How do you bind a surface where arginines and lysines sit beside small polar groups and exposed hydrophobic side chains, spread over both helices and loops? That was the problem posed by this site on an HTH iclR-type domain-containing protein from Acinetobacter, and the binder facing it was an antibody Fv.

The target sequence was: MSKEYDFQTMDWCPSMHAVTQGEKMIRVLRQMMAKRGKTSVSDVMVLMEGNRRTVQRYLGQLEQAGYIQRDGATPAGFTVTEKTKQIFTVKVAA

The starting Fv was: VH: QVQLVQSGAEVKKPGASVKVSCKAFGYTFTKYMIHWVRQAPGQGLEWVGWISPKYQKTGYAQKFQGRVTMTRDTSISTAYMELSRLRSDDTAVYYCAREDGLSFGFDIWGQGTMVTVSS VL: DIQMTQSPSSVSASVGDRVTIACRASESIDDFLNWYQQRPGKAPQLLIYAASNLQSGVPSRFSGSGSGTDFTLTINSLQPEDFATYYCQQDLITPFTFGGGTKLEIK

This is the structural model for those sequences.
């Protein structure tokens, strides 16, 4: 797709909230895959905007949806699941 | 066993910079956030900022933005705080503290580093 | 920024007394509230996290309560080692602000 797309049908999403939340998810998951080891709630707070309540809820939702998993250890940590790794593996159609 | 050990006291002139170190012992350094908190003589506690040692990502209180830099060296389990363009009202004890990953409280504190800024 | 207001700023009490220290947040912080004790010349120590949970190794005479904006630290049966300054802190959102402190002095 070209950088200067004519997105007239797209320029008026009245709410960018869903797009912004999706972008935050993509950024968090990519960062978790890029580093060895586990990611904490506070790590996610520095990786995305948000208060601790919102970040904890968001990570819980990602876990419930199967994108991340926690270990129950001290300190608690999250890693990506196989589902997430498969989503970021993309083959370009011919 | 688990402890944070800070560098020694510093005396600086206004306009100079100071870099305080905080070495972690007895735990896996990259698993916990490090916070920096200061306390002017006779005053309360003031949060300066935090760093994720794993990601080397930081957040600073607005009043320090542009003057503070927090870094770390994972090979020696050490966090650093550098404060530039020092003023007399930067005179304080500077603490590093570890955030517990479950409670989010600061469960381990360094002994503090006195930074005195005087003409 | 969320302001944390402690009262009183100082309190005099006797060994064996019950002491209550208040902390108020300028907006709701749910239970994202910590209490610290700082003895003279020492680093602070965590007493209570998540408003009401006692940190490991802290005597049971300490308790915390509250949620939202109004929080209380209670010390039952005050001991000589409890004479210190107490700080609340919110950990919901940066900057993780502290209250102004409450100095507890022996009468």

Every structure and outcome here came from a computer's prediction of binding, and none from an experiment. I'll mark heavy-chain residues H: and light-chain residues L:, leave the target's unprefixed, and number each chain sequentially. Each variant was made from the current lead, initially the starting Fv, and compared with it.

Let's begin in CDR-L3 with L:L92R, which gave a large predicted loss. The leucine had rested against N51 and R53 while its backbone hydrogen-bonded to that of R52. The variant could not be placed reliably on the target, so repulsion between the new arginine and the target's arginines was only an inference.

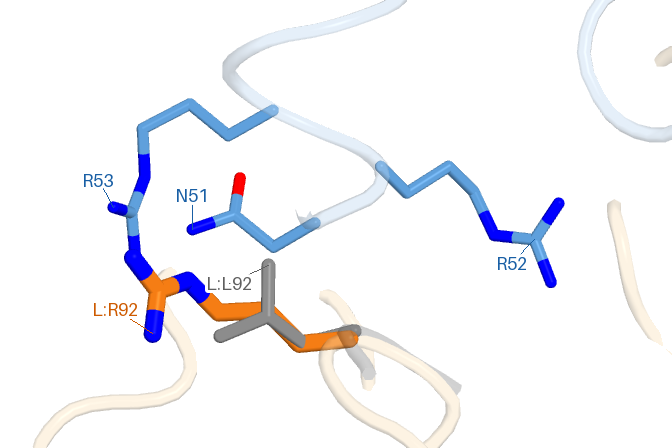
L:L92R is overlaid on the lead's pose near N51, R52 and R53, with the old side chain gray, the new one orange and target residues blue. Only one of the repeated predictions is pictured each time, with dashes for its possible hydrogen bonds; some don't hold up in repeat predictions, and the text doesn't count them.

H:F104M/L:F96W was strongly disfavored by the calculation. In CDR-H3, H:F104 had covered V41, R52 and Q56, while L:F96 in CDR-L3 met M45. One ring became a flexible chain and the other grew, but with no dependable bound structure, neither could be singled out.

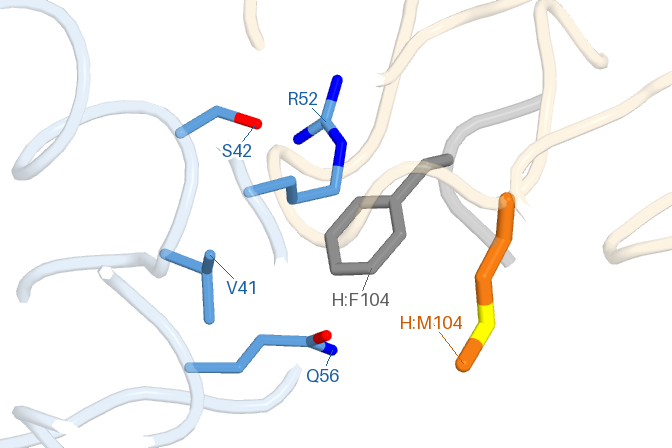
H:F104M is superimposed on the lead's pose beside V41, S42, R52 and Q56.

In CDR-H2, H:W50I/H:S52N was predicted to bind far more weakly. The tryptophan had spanned S42, M45 and V46, and the serine had hydrogen-bonded to D43. Isoleucine may have been too small to replace the indole, or asparagine too long for the serine's place; the binding geometry remained unresolved.

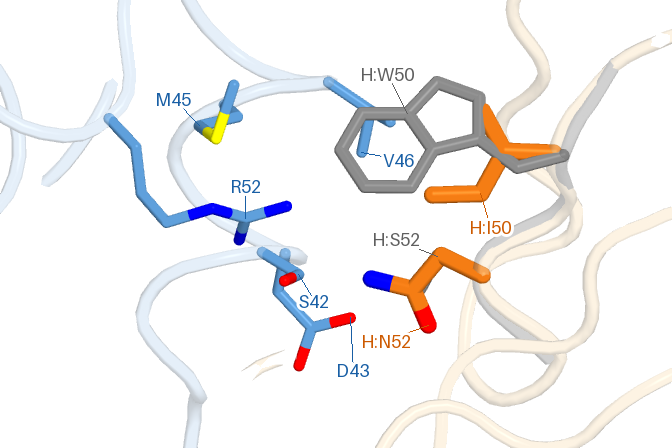
H:W50I/H:S52N is laid onto the lead's pose near S42, D43, M45 and V46.

H:M33S/L:D91W was expected to hurt badly. H:M33 in CDR-H1 had touched S42, and the backbone of L:D91 in CDR-L3 had accepted a hydrogen bond from R52. No trustworthy complex emerged, though trading an acid for a bulky ring beside an arginine was a plausible cost.

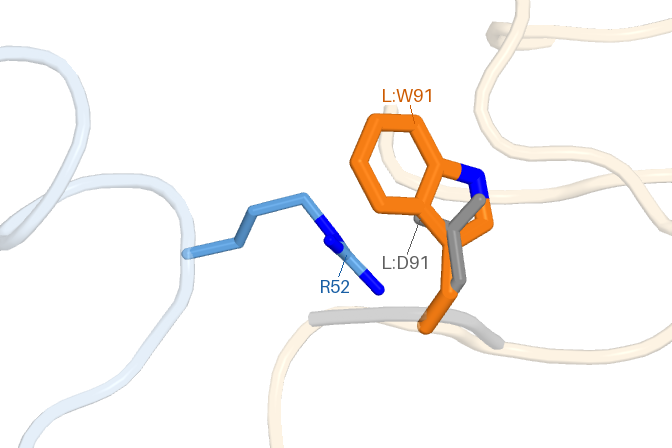
L:D91W appears with R52, using the lead's pose.

The calculation heavily disfavored H:S52R/H:Y55L. Besides the serine that bonded to D43, this replaced a CDR-H2 tyrosine that lay across Q31, K35, T39, D43 and L47 and hydrogen-bonded to T39. You might expect arginine to pair with D43, but no convincing arrangement appeared, perhaps through crowding or the loss of the ring.

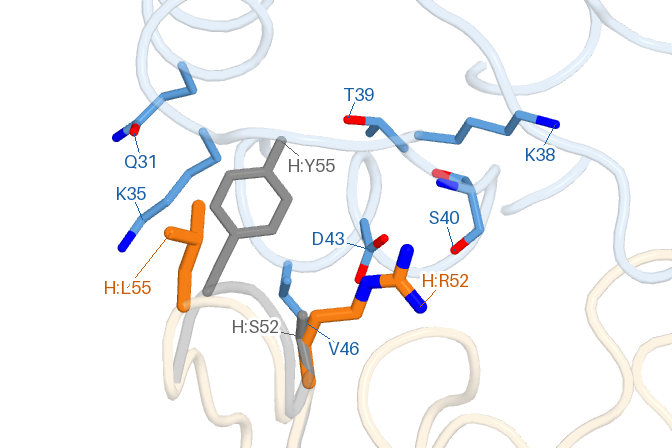
H:S52R/H:Y55L is set on the lead's pose among Q31, K35, T39 and D43.

H:Y55D/H:L102F brought another large predicted loss. The broad tyrosine became a short acid, while the CDR-H3 leucine against T74 and A76 became aromatic. Lost tyrosine packing was a reasonable suspect, although the variant's placement was too uncertain to tell.

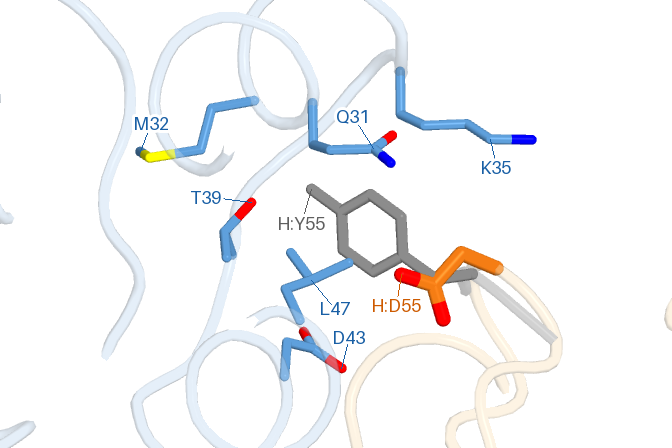
H:Y55D is mapped onto the lead's pose with Q31, K35, T39, D43 and L47.

L:D30W/L:L92Y was expected to be a much weaker binder. It removed the CDR-L1 aspartate that formed a salt bridge with R53 and enlarged the leucine touching that same arginine. Rings can stack on arginine, but these yielded no reliable complex.

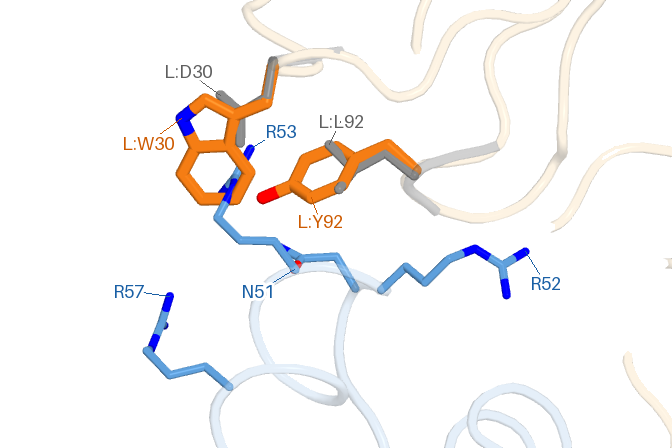
L:D30W/L:L92Y is overlaid on the lead's pose beside N51, R52, R53 and R57.

H:L102I/L:L92M was predicted to bind more weakly. The isoleucine retained T74 but lost A76, and the methionine kept the backbone bond to R52 while giving up packing against N51 and R53. Both remained hydrophobic, which suggested that shape mattered at one or both positions. The starting Fv was still the current lead.

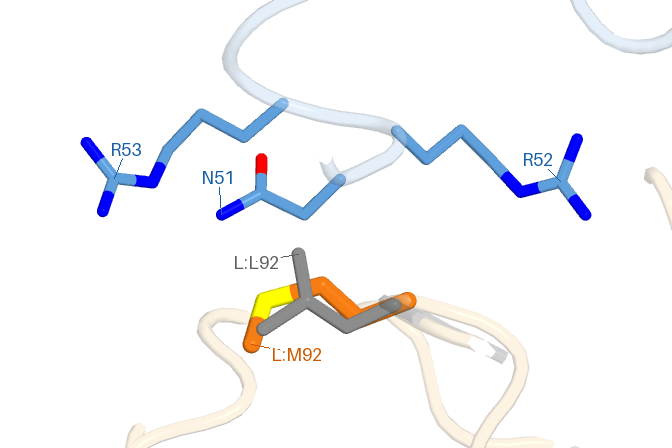
L:L92M is shown with N51, R52 and R53.

H:K54M/L:I93S produced a predicted gain and became the current lead. In CDR-H2, the lysine had lain against K35 and K38 and hydrogen-bonded to the backbone of R36, G37 and K38. Methionine surrendered those bonds and settled against K35 and G37, while the new CDR-L3 serine preserved the contact with N51. Removing a positive charge beside a basic loop may have outweighed the lost bonds, but neither substitution was tested alone.

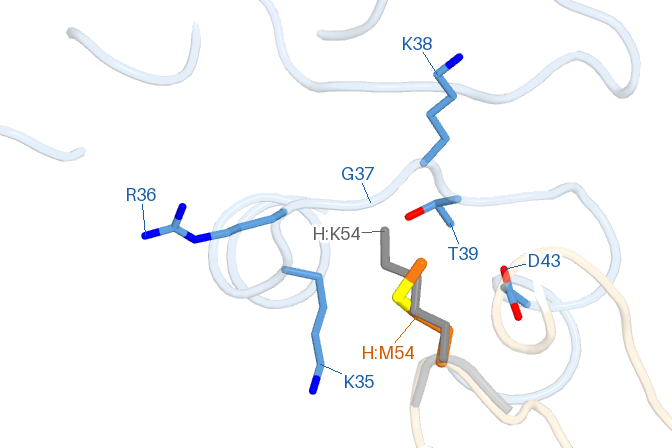
H:K54M is shown beside K35, R36, G37 and K38.

H:M54D/H:G101F was disfavored by the calculation. Yet the aspartate made a salt bridge with K35, and where the CDR-H3 glycine had only grazed P75, phenylalanine reached K38, T39, S40, P75 and G77. Elsewhere, H:Y55 gained a bond to the Q31 backbone and L:L92 gained packing against R52. However, H:Y32 lost P75, and H:Y55 lost both its packing and its hydrogen bond with T39. The new contacts may have displaced better ones.

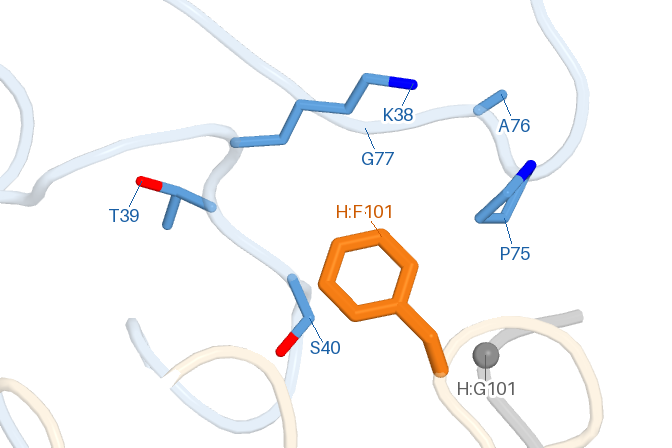
H:G101F is shown among K38, T39, S40, P75 and G77.

H:K31F/H:K57A was predicted to bind more tightly, and both substitutions were carried forward. The CDR-H1 lysine had sat near the like charge of K38, whereas phenylalanine packed against K38 and P75. In CDR-H2, alanine still touched V46, as lysine had. Relief of repulsion again seemed likely, possibly helped by the ring, though the contributions could not be separated.

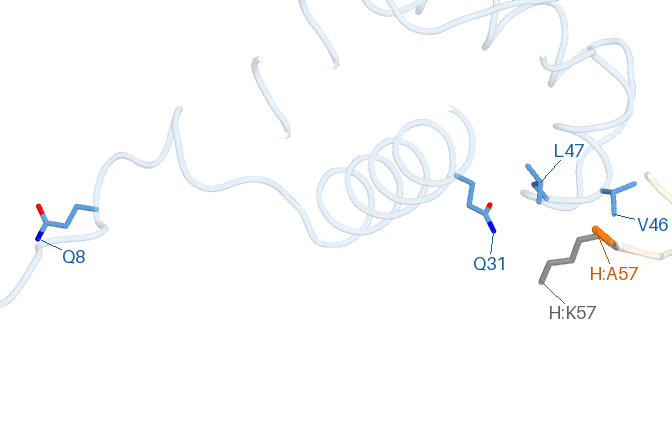
H:K57A is shown with Q8, Q31, V46 and L47.

With H:M33F/H:A57I came a large predicted loss. Phenylalanine extended the methionine's S42 contact to D43 and V46, and isoleucine stayed on V46, but H:Y55 lost its packing against Q31, T39 and L47. The extra bulk may have pushed the tyrosine out of position.

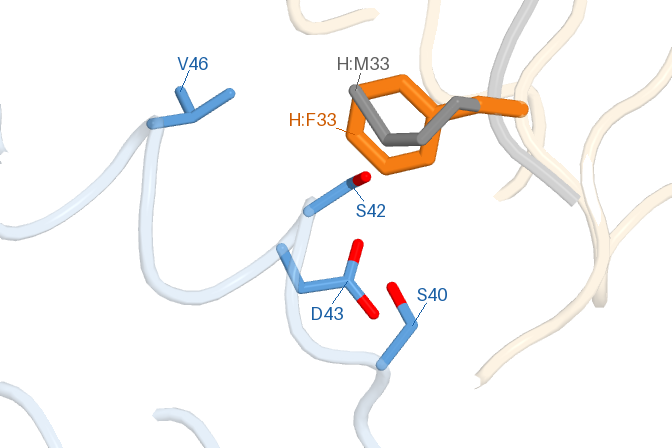
H:M33F is shown beside S40, S42, D43 and V46.

In CDR-H3, H:E99S/H:F104N was expected to hurt. The glutamate had hydrogen-bonded to S42 and formed a salt bridge with R52, while the phenylalanine rested on V41 and R52. Neither replacement held a persistent contact. New backbone hydrogen bonding from H:G101 to S42 apparently did not make up the difference.

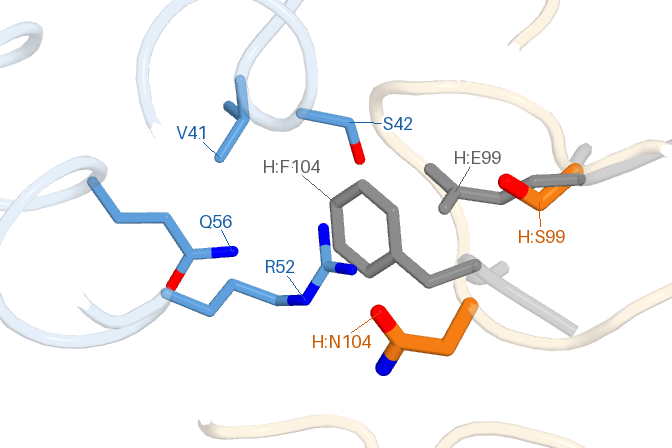
H:E99S/H:F104N is shown with V41, S42, R52 and Q56.

H:G101P, on its own, was favored by the calculation and became the current lead. Proline packed against P75, which glycine had scarcely reached. Beyond it, H:L102 picked up A76, H:F104 picked up Q56, and L:D91 formed a salt bridge with R52. Because proline restricts the backbone, it may have held CDR-H3 in a shape that suited the wider interface.

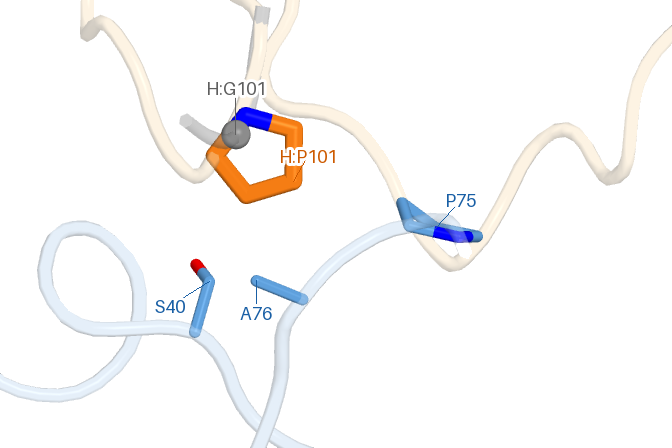
H:G101P is shown next to S40, P75 and A76.

H:Y55H/H:F104Y was predicted to bind much more weakly. Histidine kept the T39 hydrogen bond but no longer packed against K35 or T39. The new tyrosine stayed on R52 and hydrogen-bonded to Q56, losing packing against V41 and Q56. Hydrogen bonds apparently could not replace the lost ring coverage, though either substitution could have dominated.

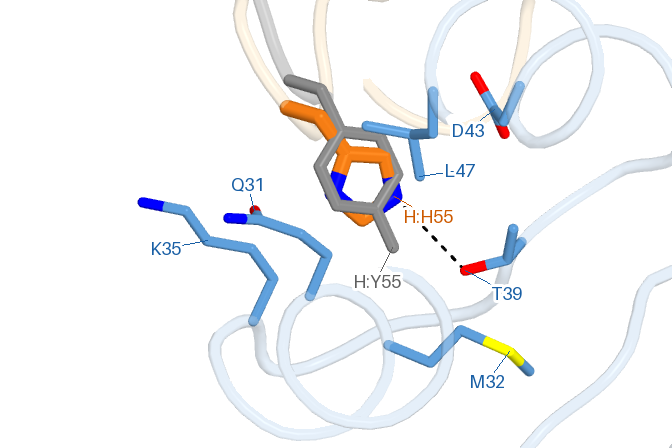
H:Y55H is shown among Q31, K35, T39, D43 and L47.

H:T58S/H:P101L was strongly disfavored. In CDR-H2, threonine and serine alike only brushed V46. Leucine reached S40 as well as P75, but H:F31 lost P75, H:L102 lost A76, and the salt bridge from L:D91 to R52 disappeared. That fitted a role for proline in shaping the loop, without excluding an effect of the serine.

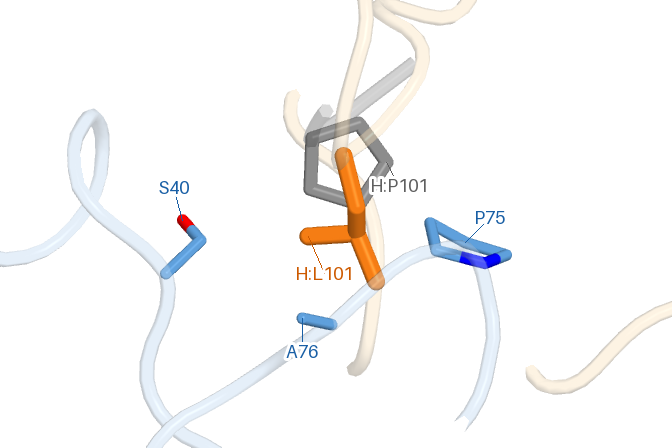
H:P101L is shown with S40, P75 and A76.

The single substitution H:S52A gave a large predicted loss. Without the hydroxyl, the hydrogen bond to D43 vanished and alanine hardly met the target. H:M54 also lost G37, and H:Y55 lost its bond and packing with T39. This small polar group seemed to position much of CDR-H2.

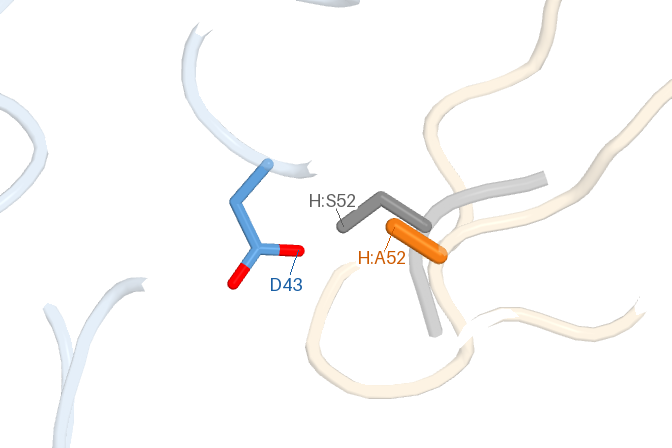
H:S52A is shown beside D43.

The best design overall therefore carried H:K31F/H:K54M/H:K57A/H:G101P/L:I93S. It was expected to be a much stronger binder than the starting Fv, and its interface was modelled with confidence.

Its sequence was: VH: QVQLVQSGAEVKKPGASVKVSCKAFGYTFTFYMIHWVRQAPGQGLEWVGWISPMYQATGYAQKFQGRVTMTRDTSISTAYMELSRLRSDDTAVYYCAREDPLSFGFDIWGQGTMVTVSS VL: DIQMTQSPSSVSASVGDRVTIACRASESIDDFLNWYQQRPGKAPQLLIYAASNLQSGVPSRFSGSGSGTDFTLTINSLQPEDFATYYCQQDLSTPFTFGGGTKLEIK

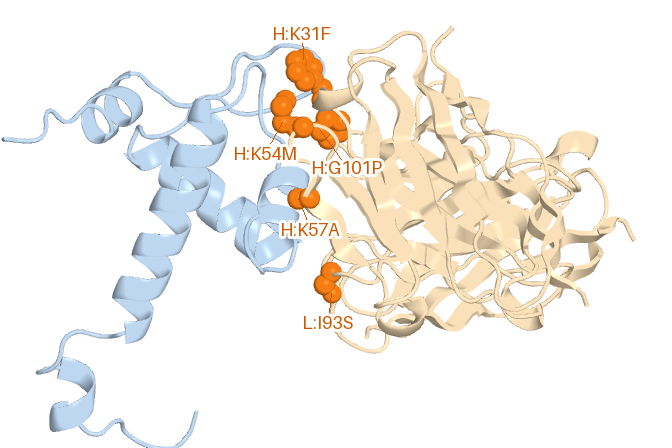
The whole final complex is shown with the target pale blue, the binder pale orange and the side chains that differ from the start as orange spheres.

So what did this target want? Around R52 and R53, the predictions favored acids at H:E99, L:D91 and L:D30, with packing from H:F104, L:F32 and L:L92. Along the helix bearing D43, they favored broad aromatics at H:W50 and H:Y55 and a small hydroxyl at H:S52. Near K35, K38 and P75, they preferred uncharged packing from H:M54 and H:F31, each introduced with a partner substitution, and proline at H:101, which was tested alone. Small residues sufficed at H:57 and L:93.

The predictions argued against positive charge beside the basic patches, against shrinking the central aromatics or removing the H:S52 hydroxyl, and against bulk that won new contacts while dislodging H:Y55.